Edits to a minibinder against a Bacteroidota phosphohistidine phosphatase

The starting design was a helical minibinder of 93 residues, modelled against a phosphohistidine phosphatase from Bacteroidota.

Target sequence: MKQLIIFRHGKAEQNTMAIDDYDRELTERGKRNANDMGAFILKKAGVPDLILSSSAKRAHQTAIIAAKSIGYPENEIQTDQNLYFAPERWIMNVLSKLPDNINSCIFVGHNPGLTDLINSLGVQLDNLPTASTACFEFNVDSWREVSTDQANFKWLKIAKEL

Starting design: EEEEEESEEDEEIDEEIYRILQGLTAREFFRFADEAVEVLAANGADLTSEEAIRLKQRFREGENGEFPDDDDLNELKMYFFMLIRRFRRQLRQ

Backbone model:
């Protein structure tokens, strides 16, 4: 059994010409929502084996804040700059290479790739809001065996509903 | 030296493209991006036919209505910028 929690980063400060998009930070609301969603994840799914994040500042901050609420060590969070605005195919490819001793993974990233991924896993969704999550499970023993036609939808939780 | 000079030139072009995209209104961006996606796909960008169709649907929906979240236009612009940047880097190989 493999579990994937898809997590769009929290709301970030407005894009300005003075700050590169990669370096934009979470708003105070974005931080609160990440904290509350981390608590929700802990209650619904427990502590994950891996938190994997885009290295963009807002995604990494979301992962750090959620990890604190979950009780996941900050220094064990993995980041990858290739996940910055990665298309759905790229995200699936990275997931397929995860070690098999990882049974549960939280992935923190960006739209449209995350919304595309949720749709490809069988849930019709126009747009995943910031700081919102979707959980899928796969009845497989290896991440290499994960495919979009094997996904079992567990929940979609929008930050405003917390 | 020659290799370094080309790299700096590419970065300047990337920055110019970034500034242009960020300065577009939503309507201007959707019109430009809708046409450009087909050109990118036809010329070997790392973009599947399904991805191109889905992007075009988002652009058309954006032209006909509002996006659900303030950040969504920015993320579409950035996704598109990264697609162009990857394609330009691919052509330099």
């Amino acid at each position: 059994m493999k579990q994937l929690i898809i997590f769009r980063h929290g709301k970030a400060e407005q894009n300005t010409m003075a700050i590169d998009d990669y370096d934009r930070e979470l708003t105070e609301r974005g931080k609160r929502n990440a904290n509350d969603m981390g608590a929700f994840i802990l209650k619904k799914a427990g502590v994950p084996d891996l938190i994997l994040s885009s290295s963009a500042k807002r995604a990494h901050q979301t992962a750090i804040i959620a990890a604190k609420s979950i009780g996941y060590p900050e220094n064990e969070i993995q980041t990858d700059q290739n996940l910055y605005f990665a298309p759905e195919r790229w995200i699936m490819n990275v997931l397929s290479k995860l070690p098999d001793n990882i049974n549960s993974c939280i992935f923190v990233g960006h739209n449209p790739g995350l919304t595309d991924l949720i749709n490809s896993l069988g849930v019709q969704l126009d747009n995943l809001p910031t700081a919102s999550t979707a959980c899928f499970e796969f009845n497989v023993d290896s991440w290499r065996e994960v495919s979009t036609d094997q996904a079992n939808f567990k929940w979609l939780k929008i930050a405003k509903e917390l | 030296e020659e290799e370094e000079e080309e790299s700096e030139e590419d970065e300047e072009i990337d920055e110019e493209i970034y500034r242009i995209l960020q300065g577009l209104t939503a309507r201007e961006f959707f019109r430009f991006a809708d046409e450009a996606v087909e050109v990118l796909a036809a010329n070997g960008a790392d973009l599947t036919s399904e991805e191109a169709i889905r992007l075009k649907q988002r652009f058309r929906e954006g032209e006909n209505g509002e996006f659900p979240d303030d950040d969504d236009l920015n993320e579409l612009k950035m996704y598109f910028f990264m697609l162009i940047r990857r394609f330009r880097r691919q052509l330099r190989q």

The binder sat mainly on its fourth helix, which presented acidic residues to the target's Arg8 and Lys11 and largely nonpolar ones to its Tyr84, Phe85, Pro87 and Pro112. The third helix and the preceding loop reached the target's Asp116 and Arg89. All structures and outcomes below were computed, and none was measured experimentally.

1. The first candidate, D46S, replaced a loop aspartate that formed a salt bridge and a backbone hydrogen bond with the target's Arg89. Its predicted binding was far weaker than the starting design's. Ser46 only grazed Arg89, which suggests that a short, neutral side chain could not hold the arginine as the carboxylate had.

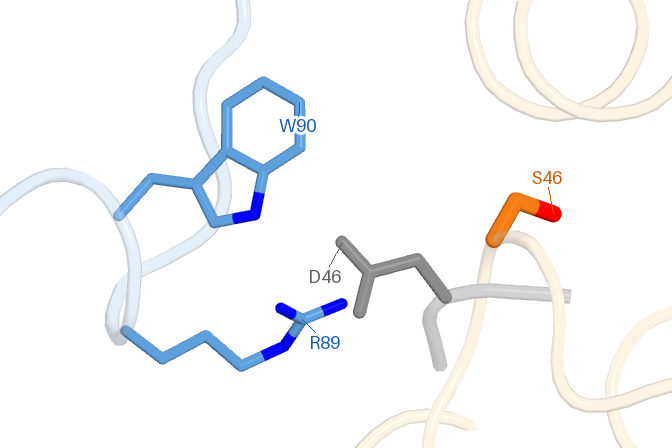
D46S beside the target's Arg89 and Trp90, with the old side chain gray, the new one orange and target residues blue. Here and below, any dashes link polar atoms that lie close in one sampled model; only those that persist from model to model count as bonds in the text.

2. E75D shortened a fourth-helix glutamate that paired with the target's Arg8, hydrogen-bonded to His9 and the Asn111 backbone, and lay against Phe85. The computed verdict was favorable, and this candidate became the running best. Asp75 kept Arg8 and Phe85 and added a salt bridge to the target's Arg58. The shorter acid may have fitted this basic pocket better, despite the hydrogen bonds lost.

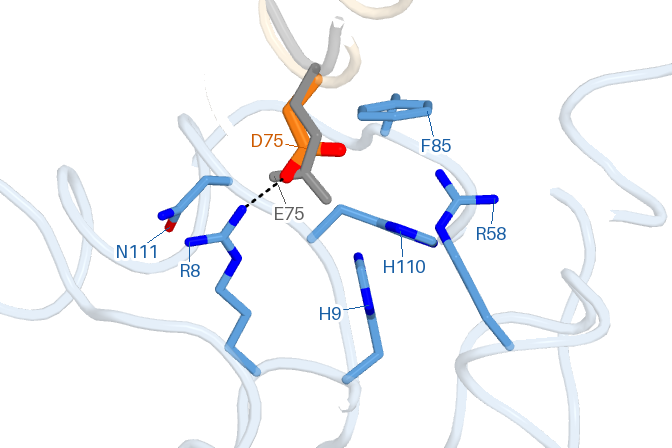
E75D among the target's Arg8, His9, Arg58, Phe85 and Asn111.

3. D70G and M78L altered an aspartate resting on the target's Gln14 and a methionine resting on its Asp21 and Phe85. With both in place, the target was predicted to be engaged far worse than by the running best. No reliable pose emerged. Glycine can loosen a helix and leucine is branched where methionine is flexible, but their effects could not be separated.

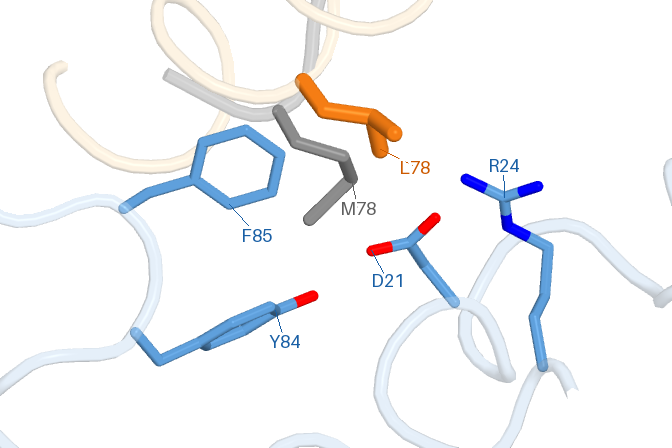
M78L near the target's Asp21, Arg24, Tyr84 and Phe85.

4. This candidate combined E1N, D70P, D71E and Q90S. The binder's Glu1 and Gln90 had no lasting target contact, Asp70 touched Gln14, and Asp71 met Lys11, Arg24 and Thr130. Modelled binding was stronger, and all four edits were carried forward. Glu71 lay against the target's His9 and bridged Arg24 and Arg58, the latter no longer paired with Asp75; the other new residues made no steady contact. Glutamate's reach may have helped, as may a proline near the helix start, but neither was tested alone.

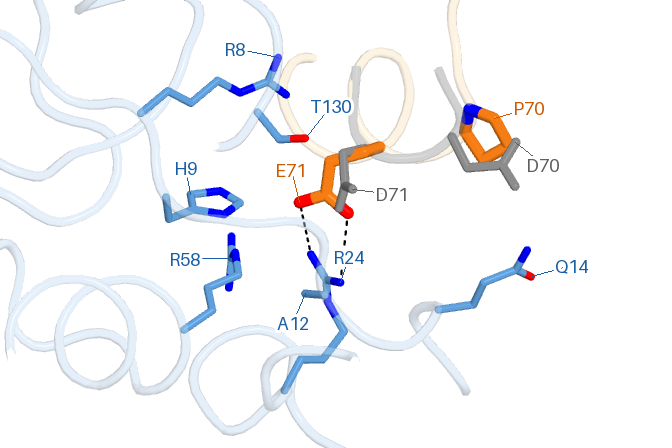
D71E and D70P with the target's His9, Gln14, Arg24, Arg58 and Thr130.

5. N74T and M82L replaced an asparagine hydrogen-bonded to the target's Asn15 and Asp21 and a methionine lying on its Tyr84. The predicted verdict was unfavorable. Thr74 bonded to Gln14 instead, Leu82 touched both Tyr84 and Phe85, and the binder's Glu71 lost the target's Arg58. The exchange of polar partners plausibly outweighed any added packing.

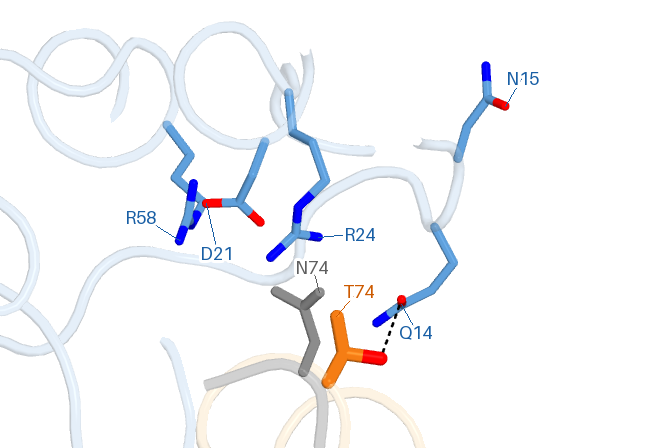
N74T beside the target's Gln14, Asn15 and Asp21.

6. D46L, R58W, M78I and Y79L were introduced together. Asp46 had held the target's Arg89 and Trp90, and the binder's Arg58 had met Pro112 and Asp116. Met78 had touched Asp21 and Phe85, while Tyr79 had covered Phe85, Pro87 and Pro112. The target was engaged far worse in the model, which gave no dependable pose. Removing charged partners and reshaping the nonpolar face could each have contributed.

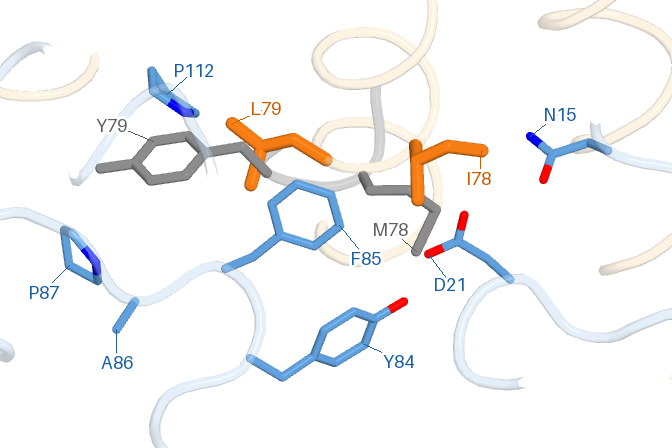
M78I and Y79L near the target's Asp21, Tyr84, Phe85, Pro87 and Pro112.

7. E71P and N74S changed the glutamate contacting the target's His9, Arg24 and Arg58 and the asparagine bonded to its Asn15 and Asp21. Expected binding fell far below that of the running best. The complex could not be placed with confidence. Proline offers the arginines no charge, and serine was probably too short to span the asparagine's partners.

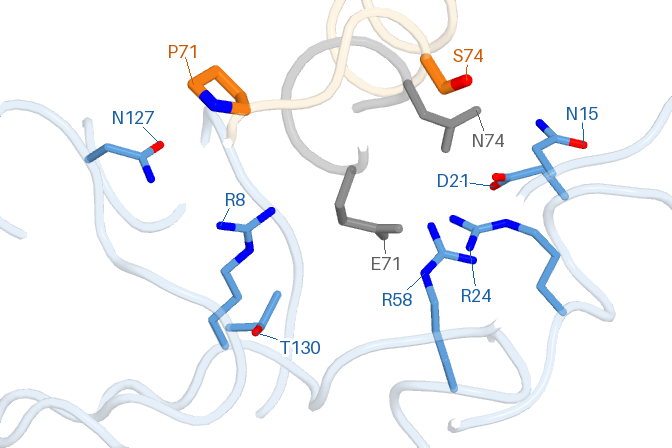
E71P and N74S, superposed on the earlier pose, with the target's Asn15, Asp21, Arg24 and Arg58.

8. M78V alone shortened the methionine lying against the target's Asp21 and Phe85. The computed verdict was unfavorable. Val78 kept both neighbors, but the binder's Asn74 lost its hydrogen bond to Asn15, and Asp46 its bond to Trp90. A long, unbranched side chain seemed to suit this position, consistent with the leucine and isoleucine candidates, although those carried other edits.

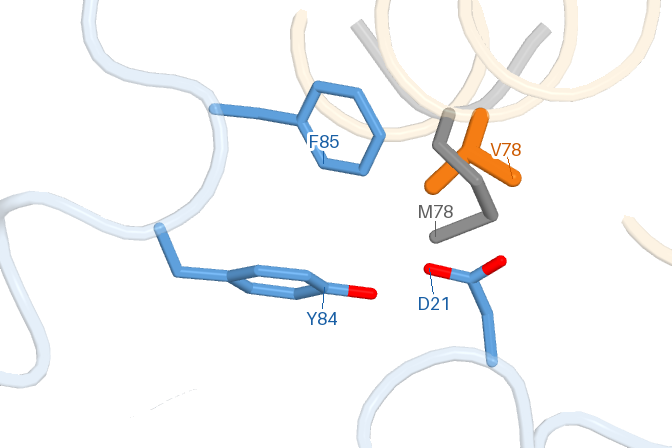
M78V against the target's Asp21, Tyr84 and Phe85.

9. The next candidate carried T48R, E51A, D72F and M82G. Thr48 had touched the target's Arg89 and Glu51 had paired with it; Asp72 had bound Arg8 and Asn127, and Met82 had rested on Tyr84. Predicted engagement was far worse than for the running best. No credible pose was found. The edits stripped acids from basic sites, put a positive charge near Arg89 and removed packing, so several causes were possible.

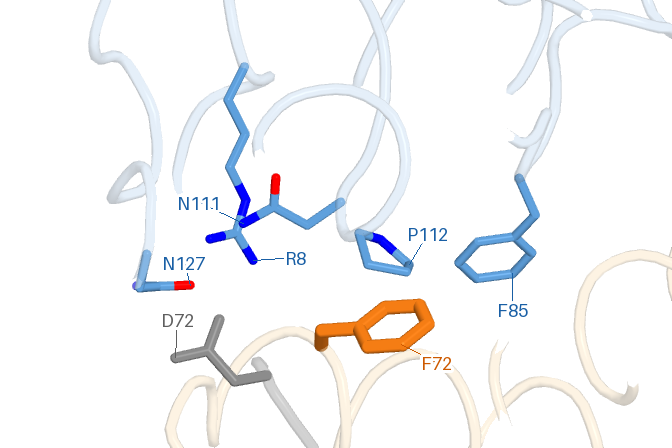
D72F near the target's Arg8, Phe85, Asn111, Pro112 and Asn127.

10. E61K and L73I changed residues in the third and fourth helices, neither in steady contact with the target. Computed binding was stronger, and the pair entered the running best. Lys61 just brushed the target's Asp126, while Ile73 made no lasting contact. Glu61 had approached Asp126 in candidates 1 and 8, so the charge reversal may have relieved repulsion, although the contacts explained little and L73I may have contributed.

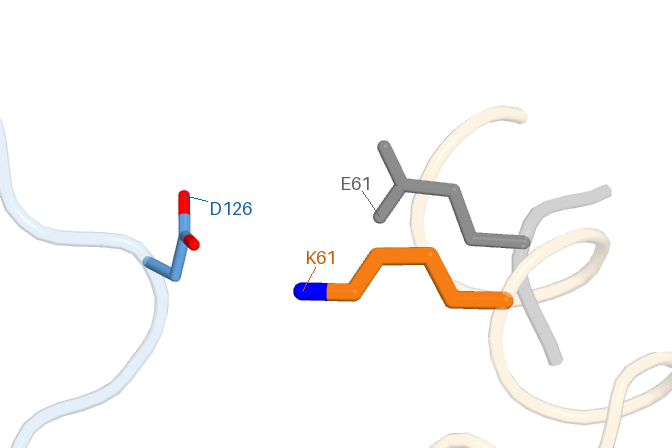
E61K and the target's Asp126.

11. R58S and D75K replaced the binder arginine that met the target's Pro112 and Asp116 and the aspartate that met its Arg8, Phe85 and Asn111. The predicted verdict was strongly unfavorable. The binder adopted a different pose, with Ser58 making no steady contact and Lys75 barely reaching the target's Asn82. The basic pocket probably repelled lysine, while serine could not pair with Asp116.

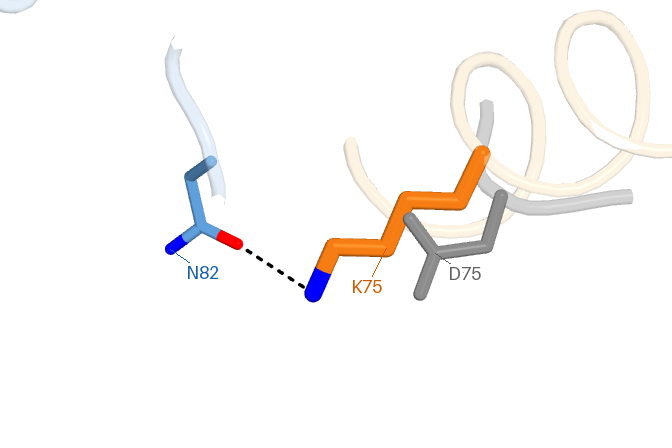
D75K and the target's Asn82, with the two binders superposed.

12. E51S, R54P, E71R and N74V altered the binder's partners for the target's Arg89, Asp116, Arg24 and Arg58, and Asn15 and Asp21, respectively. The target was expected to be engaged far worse. The model settled on no trustworthy pose. A proline within the third helix, an arginine facing arginines and the lost polar groups were all plausible causes.

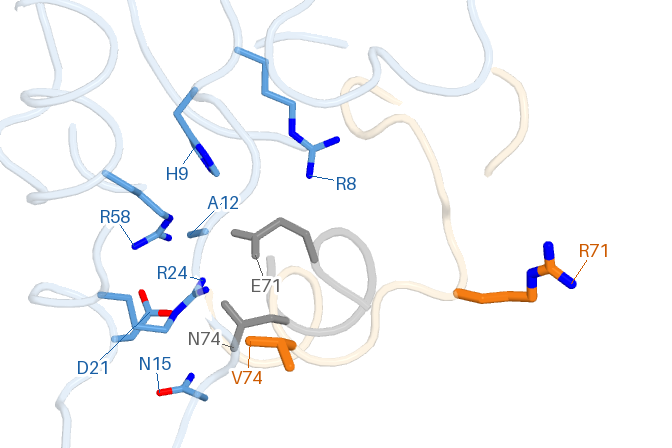
E71R and N74V, superposed on the earlier pose, with the target's Asn15, Asp21, Arg24 and Arg58.

13. N74T and M78V were combined, with Asn74 bonded to the target's Asn15 and Asp21 and Met78 by then touching Asp21, Tyr84 and Phe85. Modelled binding was weaker than that of the running best. Thr74 again turned to Gln14, Val78 did not reach Tyr84, and the binder's Tyr18 lost its hold on Asp21. The shorter side chains apparently fitted this region less closely.

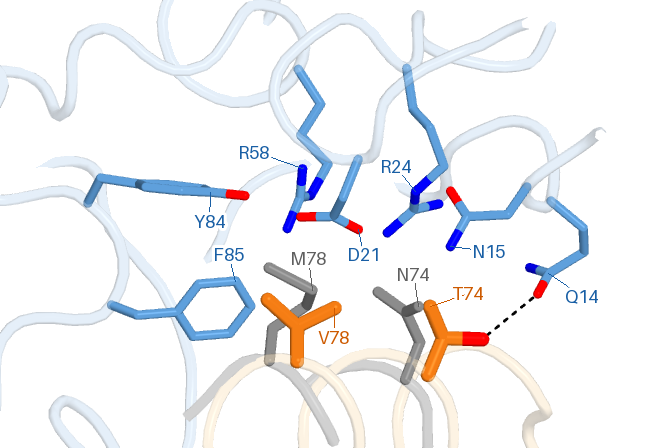
M78V and N74T with the target's Gln14, Asn15, Asp21, Tyr84 and Phe85.

14. E3D and T25P changed a first-helix residue and a loop residue, neither with a lasting target contact. The computed verdict was roughly neutral, and the running best was retained. The new residues also stayed clear of the target, which probably explains the tolerance.

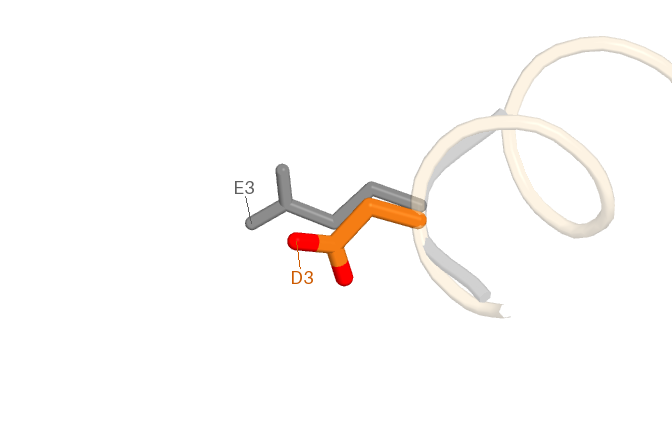
E3D, with no target residue near enough to draw.

15. R54K and N74K replaced the arginine paired with the target's Asp116 and the asparagine bonded to its Asn15 and Asp21. Predicted engagement was far worse than for the running best. Lys54 paired with the target's Glu88 instead, Lys74 lay against its Arg24, and the binder's Tyr18 lost Asp21. Keeping the charge at position 54 did not preserve the partner, and Lys74 probably added repulsion.

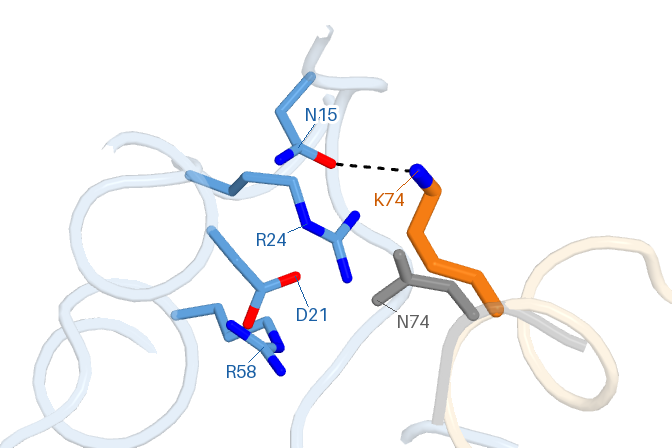
N74K among the target's Asn15, Asp21, Arg24 and Arg58.

The best design overall was candidate 10, carrying E1N, E61K, D70P, D71E, L73I, E75D and Q90S. Its interface was modelled with confidence, and its predicted binding was far stronger than that of the starting design.

Final design: NEEEEESEEDEEIDEEIYRILQGLTAREFFRFADEAVEVLAANGADLTSEEAIRLKQRFRKGENGEFPDPEDINDLKMYFFMLIRRFRRSLRQ

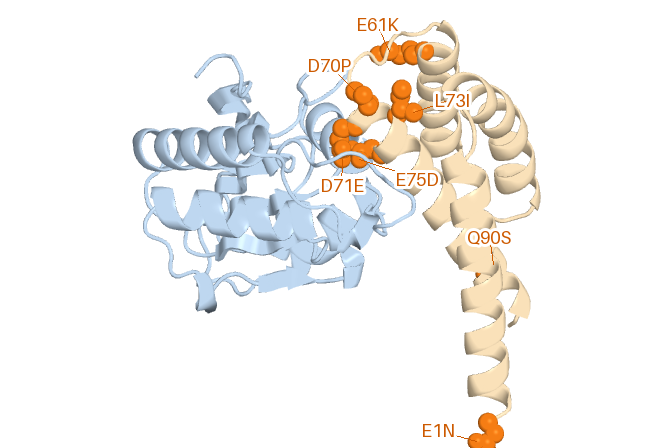
The final complex, with the target pale blue, the binder pale orange and side chains that differ from the start as orange spheres.

The predictions favored an acidic start to the binder's fourth helix, with Glu71 facing the target's Arg24 and Arg58, and Asp72 and the short Asp75 facing its Arg8. Further along, they favored Asn74 for hydrogen bonds to Asn15 and Asp21, an unbranched Met78, and Leu76, Tyr79 and Met82 over the target's Tyr84, Phe85, Pro87 and Pro112. On the flank, the binder's Asp46 and Glu51 suited Arg89, its Arg54 and Arg58 suited Asp116, and Lys61 possibly suited Asp126. Only positions 46, 75 and 78 were tested singly, so the other preferences were less certain. The predictions weighed against positive charge facing the basic pocket, loss of the acid at position 46, branched residues at position 78 and the replacements tried for Asn74.